Client: The target is the lipoprotein LpqN from Mycolicibacterium, possibly just one domain of it: MTATTGAPGAPTVIVAVPDGFSQAAPASGDVALNLTGPDGLTGTVKISPTPLDAGAAFRQYADARTAGHEFNSVSILPDELCGYSGQKLMGVLADKPGGGSDYVDRIVHVWTNSGDYLIALQLQGPAGSKGLDAAKPVLLGDFGIRLG

My starting minibinder is: RRRRRRDLDAFLRALGFRRRRGDDDEEIARRARRRLRELAFEVFKELARELIDLLMSGADDDAIEDLLDMIEIFLRATRDSGIDEETRIVVRRQ

Folding the sequences together gives this model.
């Protein structure tokens, strides 16, 4: 499946859709694809222009990803793709004991002639969801990037 | 070289990994490193969840410190083995 915001010069992302996921609300702004899965699972593809270098963009992304939650965690692992700098993020978003959500994201900083972009693939679901584990290697595997 | 090949094959089987036709040792090693990185990453997530649960439940400082020590040991082990470069765990309260 291809995911694009339609913005001129922006890259296109080629993703695999996990079993049981389907397209949800239409893309808008930097959101190129919205997916819903079983048991409250969601998937999102974002393609955002950024003036920041990879390190700064990744730090800003992590802060924004966890904002608004009383307790949160971020575990970060370097994970390049196609020669671009990238990270895999995983963590917990919690507002009360025993509740909350798990998330796992893959982000890539893409340099192009029209500017830099941060590509973010996001998976999220209720804490302890086994469906998240099954979807993770499909959506967050090595996805395709096509420059605009 | 034969001993390293046997050790690598046994290790890959323990991870549930099967040798593909045509794979050389370098390709197998690369795939194994990637799998180990993914496993380590899952462990870091679960450790962070345990830490959050301790913090939210008001666990005593000794329990929290023991868990932080375990996280540090695991982080150091993954770096020393060359599995990952800069895995970090950040837990925040807002």
């Amino acid at each position: 499946m291809t995911a694009t915001t339609g913005a001129p010069g922006a890259p296109t992302v080629i993703v695999a859709v996990p079993d049981g996921f389907s397209q949800a609300a239409p893309a808008s702004g930097d959101v190129a694809l919205n997916l819903t899965g079983p048991d409250g699972l969601t998937g999102t593809v974002k393609i955002s222009p950024t003036p920041l270098d990879a390190g700064a963009a990744f730090r800003q992304y992590a802060d924004a990803r966890t904002a608004g939650h009383e307790f949160n965690s971020v575990s970060i692992l370097p994970d390049e793709l196609c020669g671009y700098s990238g990270q895999k993020l995983m963590g917990v978003l919690a507002d009360k004991p025993g509740g909350g959500s798990d998330y796992v994201d893959r982000i890539v900083h893409v340099w192009t002639n029209s500017g830099d972009y941060l590509i973010a693939l996001q998976l999220q679901g209720p804490a302890g969801s086994k469906g998240l584990d099954a979807a993770k290697p499909v959506l967050l595997g090595d996805f395709g990037i096509r420059l605009g | 070289r034969r001993r390293r090949r046997r050790d690598l094959d046994a290790f890959l089987r323990a991870l549930g990994f099967r040798r593909r036709r045509g794979d050389d040792d370098e390709e197998i090693a690369r795939r194994a490193r990637r799998r180990l990185r993914e496993l380590a990453f899952e462990v870091f997530k679960e450790l962070a969840r345990e830490l959050i649960d301790l913090l939210m439940s008001g666990a005593d400082d000794d329990a929290i410190e023991d868990l932080l020590d375990m996280i540090e040991i695991f982080l150091r082990a993954t770096r020393d083995s060359g599995i990952d470069e800069e895995t970090r765990i950040v837990v925040r309260r807002q």

Where does it sit?

Consultant: Its second helix lies across the target strands containing F71, S75, L77, M90 and V92. All structures and binding effects here are computed and would need checking by experiment.

Client: The first trial pairs R34→F with D84→E. Binder helix residue R34 forms a salt bridge with target D142, near the like-charged R106; loop residue D84 grazes target L77. How do you rate the pair?

Consultant: Neutral, most likely, so the start remains the current lead. F34 only brushes target D79, and E84 has no steady partner. Losing both an attraction and a repulsion may even out.

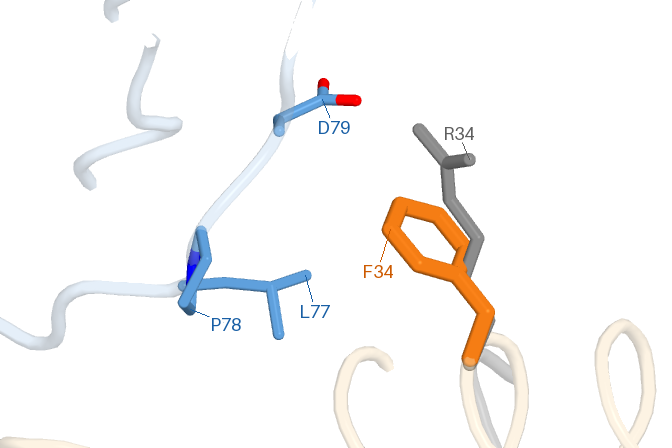
R34→F near target L77, P78 and D79, with the old side chain gray, the new one orange and target residues blue. The close-ups each come from a single predicted structure, whose polar contacts are dashed; only those that persist from model to model count as bonds in the text.

Client: Keep, cut or indifferent on R49→Q with R93→K? In the binder's helix, R49 packs against target V92 and A127 and pairs with D102. Loop residue R93 skims target E70.

Consultant: Cut; predicted binding worsens. No reliable pose emerges. Losing the D102 salt bridge is a plausible cause, though neither substitution is isolated.

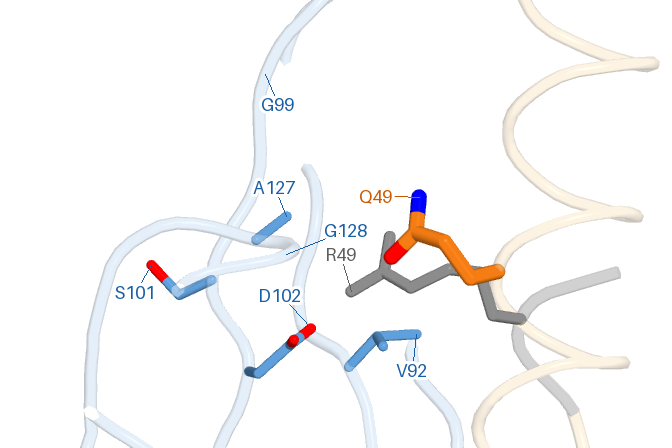
R49→Q amid target V92, D102 and A127.

Client: What's the likely effect of V91→A, where the binder's loop barely reaches target N72?

Consultant: Likely no real change. A91 rests on target F71, and binder K45 adds packing against target D102, apparently to little advantage.

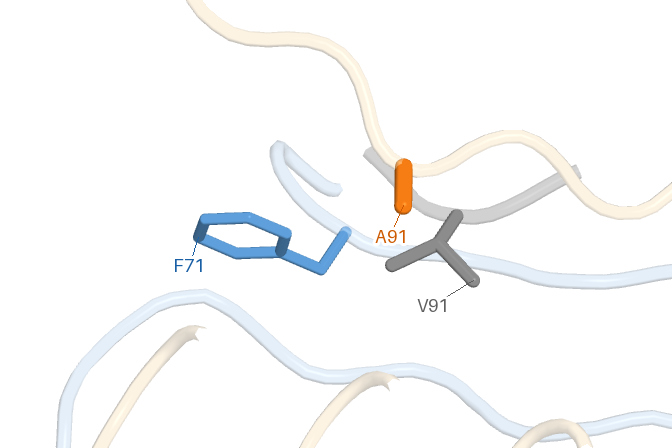
V91→A beside target F71.

Client: What do you expect from R49→I with R88→A? R49 has that salt bridge to target D102, and binder strand residue R88 lightly touches target V74 and S75.

Consultant: Binding is likely impaired relative to the current lead, and the pose is uncertain. Again position 49 loses its charge, which hints that it matters, but R88→A could contribute.

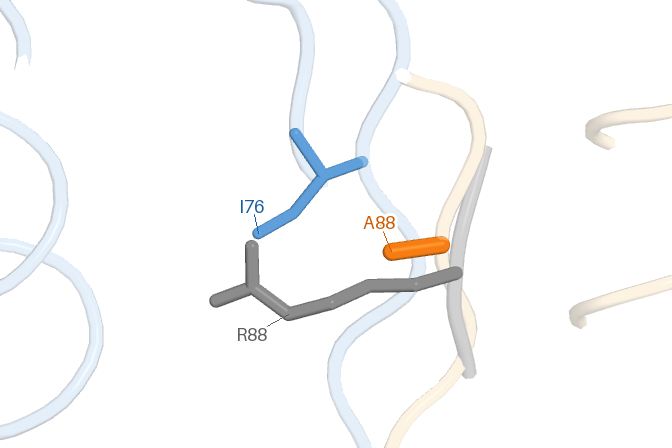
R88→A near target I76.

Client: Rate I89→A. This binder strand residue has no stable target contact.

Consultant: Neutral, most likely. The variant has no dependable pose, however, so I can't conclude much about this side chain.

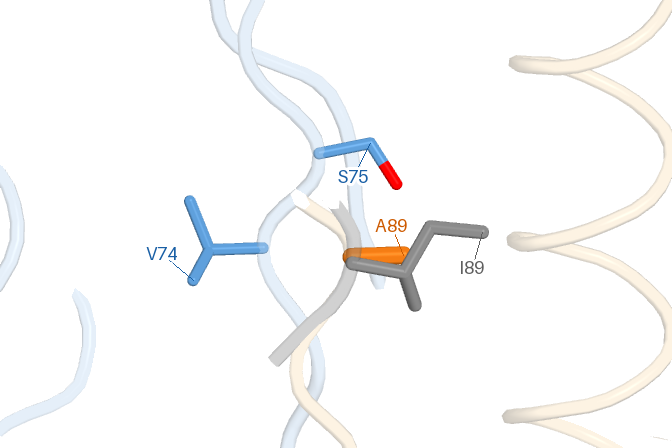
I89→A near target V74 and S75.

Client: Your call on R93→I alone, at the binder position skimming target E70?

Consultant: Indifferent; predicted binding is flat. Isoleucine skims E70 too, so a positive charge seems unnecessary here.

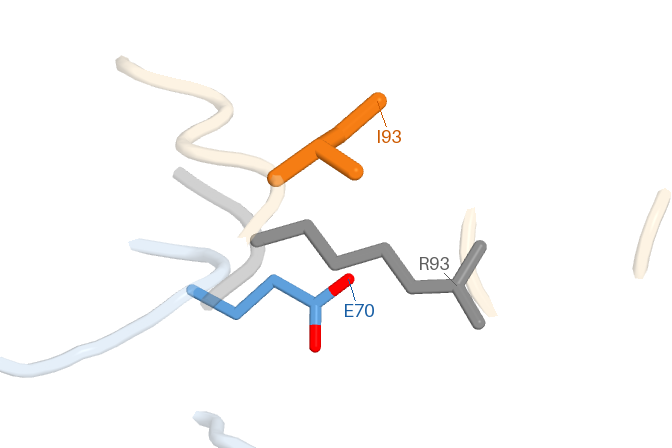
R93→I beside target E70.

Client: What's the likely effect of F41→Q with F44→H, both in the binder's helix? F41 packs on target S75, I76, L77, K88, L89 and M90; F44 just grazes S75.

Consultant: Likely a large gain in binding, and this becomes the current lead. Q41 hydrogen-bonds to target S75 and to the backbones of S75 and K88, while still packing on L77 and M90. H44 settles against S75. Binder D84 also gains a backbone hydrogen bond with target I76. Glutamine's amide may satisfy polar groups that phenylalanine could only cover, but the two substitutions share the credit.

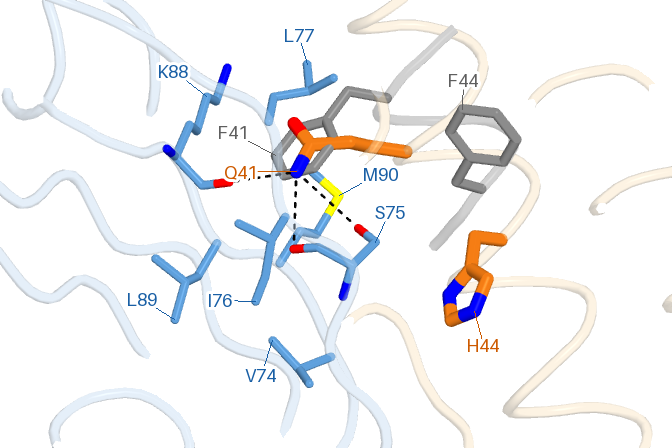
F41→Q and F44→H over target S75, L77, K88 and M90.

Client: What's the expected outcome of Q41→R with R49→Q? Those binder residues supply the hydrogen bonds to target S75 and K88, and the salt bridge to D102.

Consultant: Binding is likely far weaker than the current lead's, with no trustworthy pose. Arginine is longer than glutamine and its side chain cannot accept hydrogen bonds, so it may fit poorly. The lost charge at 49 could also be responsible.

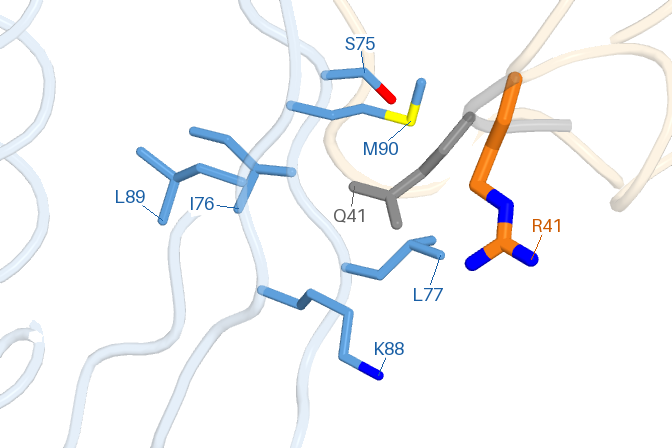
Q41→R near target S75, L77, K88 and M90.

Client: Rate Q94→F, at the binder's last residue, which has no lasting target contact.

Consultant: Neutral, most likely. The ring lies against target E70, but a contact from a probably mobile chain end may be worth little.

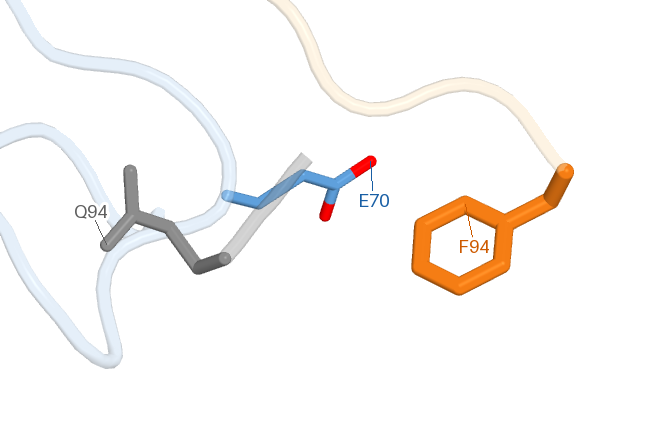
Q94→F beside target E70.

Client: Keep or cut R92→P? Binder loop residue R92 packs on target E70 and shares a backbone hydrogen bond with it.

Consultant: Keep; predicted binding improves, making this the current lead. P92 gives up that bond but packs on both E70 and F71. Binder M56 gains packing on target A94, and binder E85 engages target S75 and L77. Some contacts go, including binder D84's bond to target I76. Proline may stiffen the loop in a shape that suits this surface.

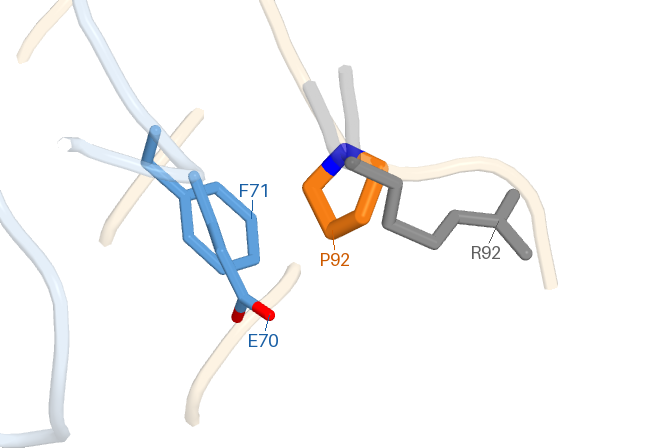
R92→P against target E70 and F71.

Client: What's the likely effect of F17→E, in a binder loop with no steady hold on the target?

Consultant: Likely no real change. Glutamate finds no partner either, as fits a position away from the interface.

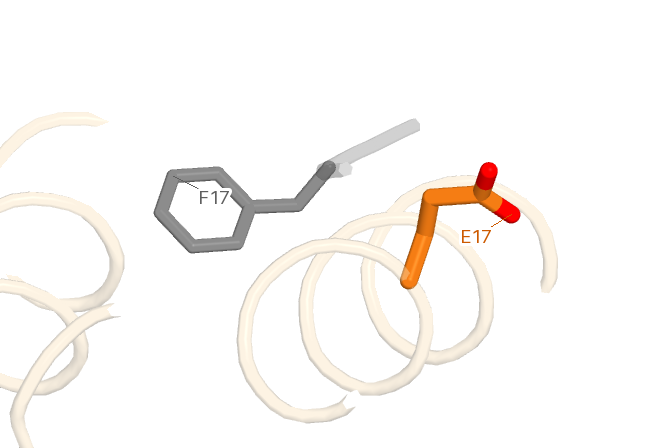
F17→E, with no target residue close enough to draw.

Client: What do you expect from D84→F? That binder loop residue now only brushes target I76, L77 and P78.

Consultant: Binding is likely improved, and this becomes the current lead. F84 packs on target S75 and L77. Binder E85 trades its hydrogen bond to S75 for backbone pairing with target I76. An aromatic ring probably suits the greasy L77 better than an acid does, whether aspartate or the earlier glutamate.

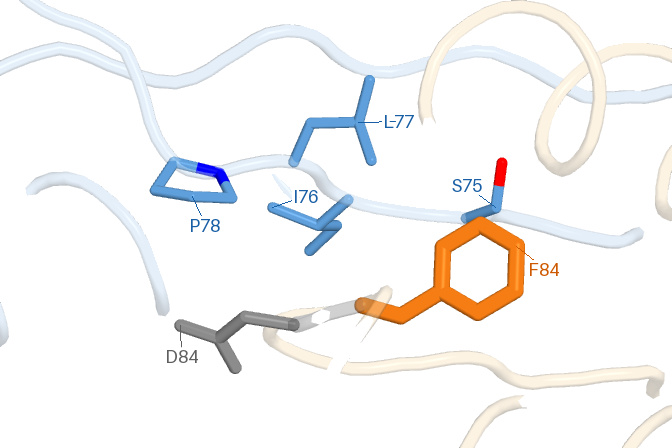
D84→F beside target S75, I76, L77 and P78.

Client: Rate E38→V with Q41→V. In the binder's helix, E38 barely meets target L77, while Q41 hydrogen-bonds to target S75 and K88 and packs on L77 and M90.

Consultant: Very harmful, most likely, and no convincing pose remains. Valine's side chain cannot make glutamine's hydrogen bonds, and valine is a poor helix former. I suspect position 41, but cannot separate it from 38.

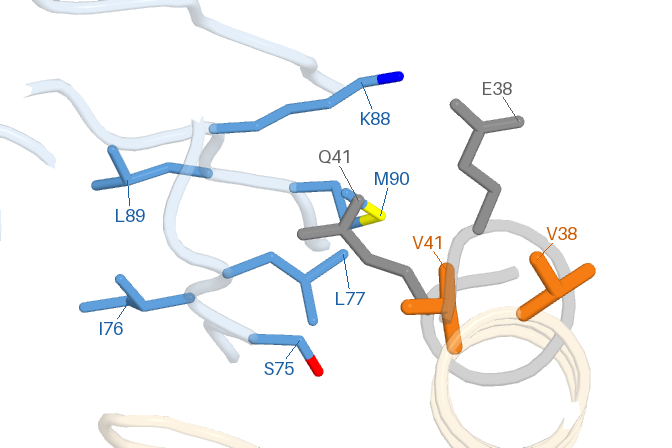
Q41→V and E38→V near target S75, L77, K88 and M90.

Client: Your call on R37→I? Binder helix residue R37 lies against target L77 and P78.

Consultant: Cut; predicted binding worsens sharply. I37 keeps L77 but not P78. Binder Q41 loses its hydrogen bonds to target S75 and its packing on L77, while binder H44 picks up target S73 and V74. The shorter, branched side chain may shift the helix and disturb Q41.

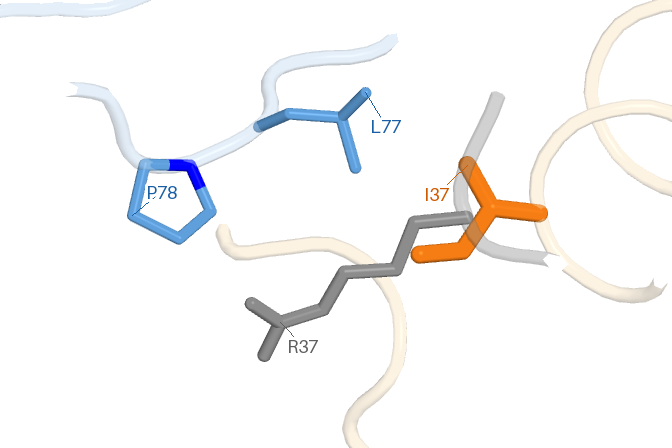
R37→I beside target L77 and P78.

Client: What's the likely effect of V90→S? Binder strand residue V90 packs on target N72 and pairs with its backbone.

Consultant: Likely no real change. Serine keeps the backbone bond and replaces the packing with another hydrogen bond to N72, apparently an even trade.

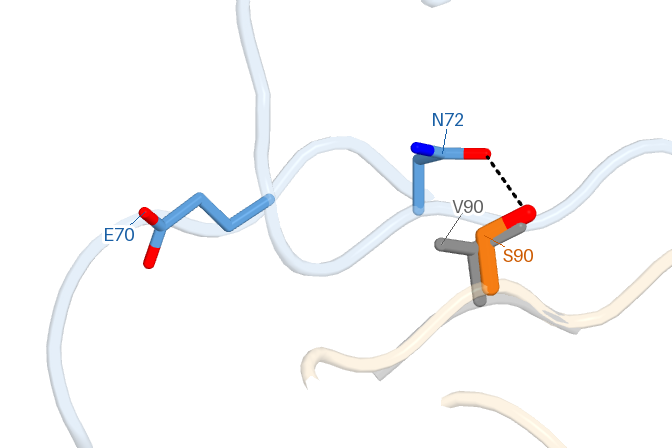
V90→S near target E70 and N72.

Client: Which design is best overall?

Consultant: The one carrying F41→Q, F44→H, R92→P and D84→F. It is predicted to bind far better than the start, with a confidently modelled interface: RRRRRRDLDAFLRALGFRRRRGDDDEEIARRARRRLRELAQEVHKELARELIDLLMSGADDDAIEDLLDMIEIFLRATRDSGIFEETRIVVPRQ

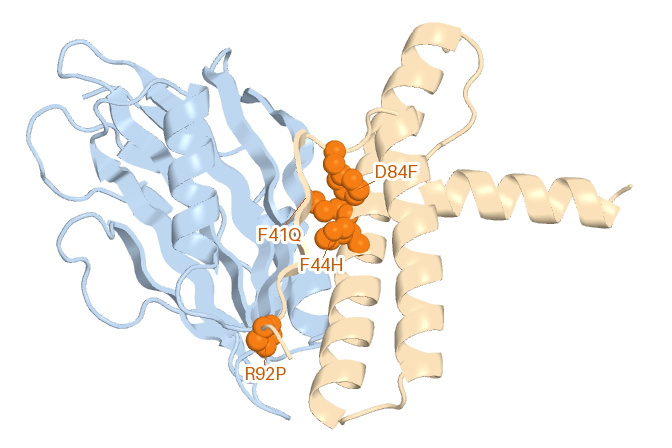
The final complex, target pale blue and binder pale orange, with side chains that differ from the start as orange spheres.

Client: So what does this target want from a binder?

Consultant: The predictions favor a helix across its sheet and a strand pairing along its edge, at target N72, V74 and I76.

In the binder's helix, they favor glutamine at 41 to hydrogen-bond with target S75 and K88, accompanied by histidine at 44, and arginine's long side chain at 37 over target L77 and P78. The modelled interface also has binder K45 and R49 pairing with target D102, binder E42 with target K136, and hydrophobic binder I52, L55 and M56 covering target F71.

Flanking the binder's strand, they favor an aromatic ring at 84 against target L77 and proline at 92 against target E70 and F71. The substitutions tried at binder 17, 90, 91, 93 and 94 make little predicted difference.

They argue against isoleucine at 37 and, less directly because those substitutions come in pairs, against arginine or valine at 41 and removing the charge at 49.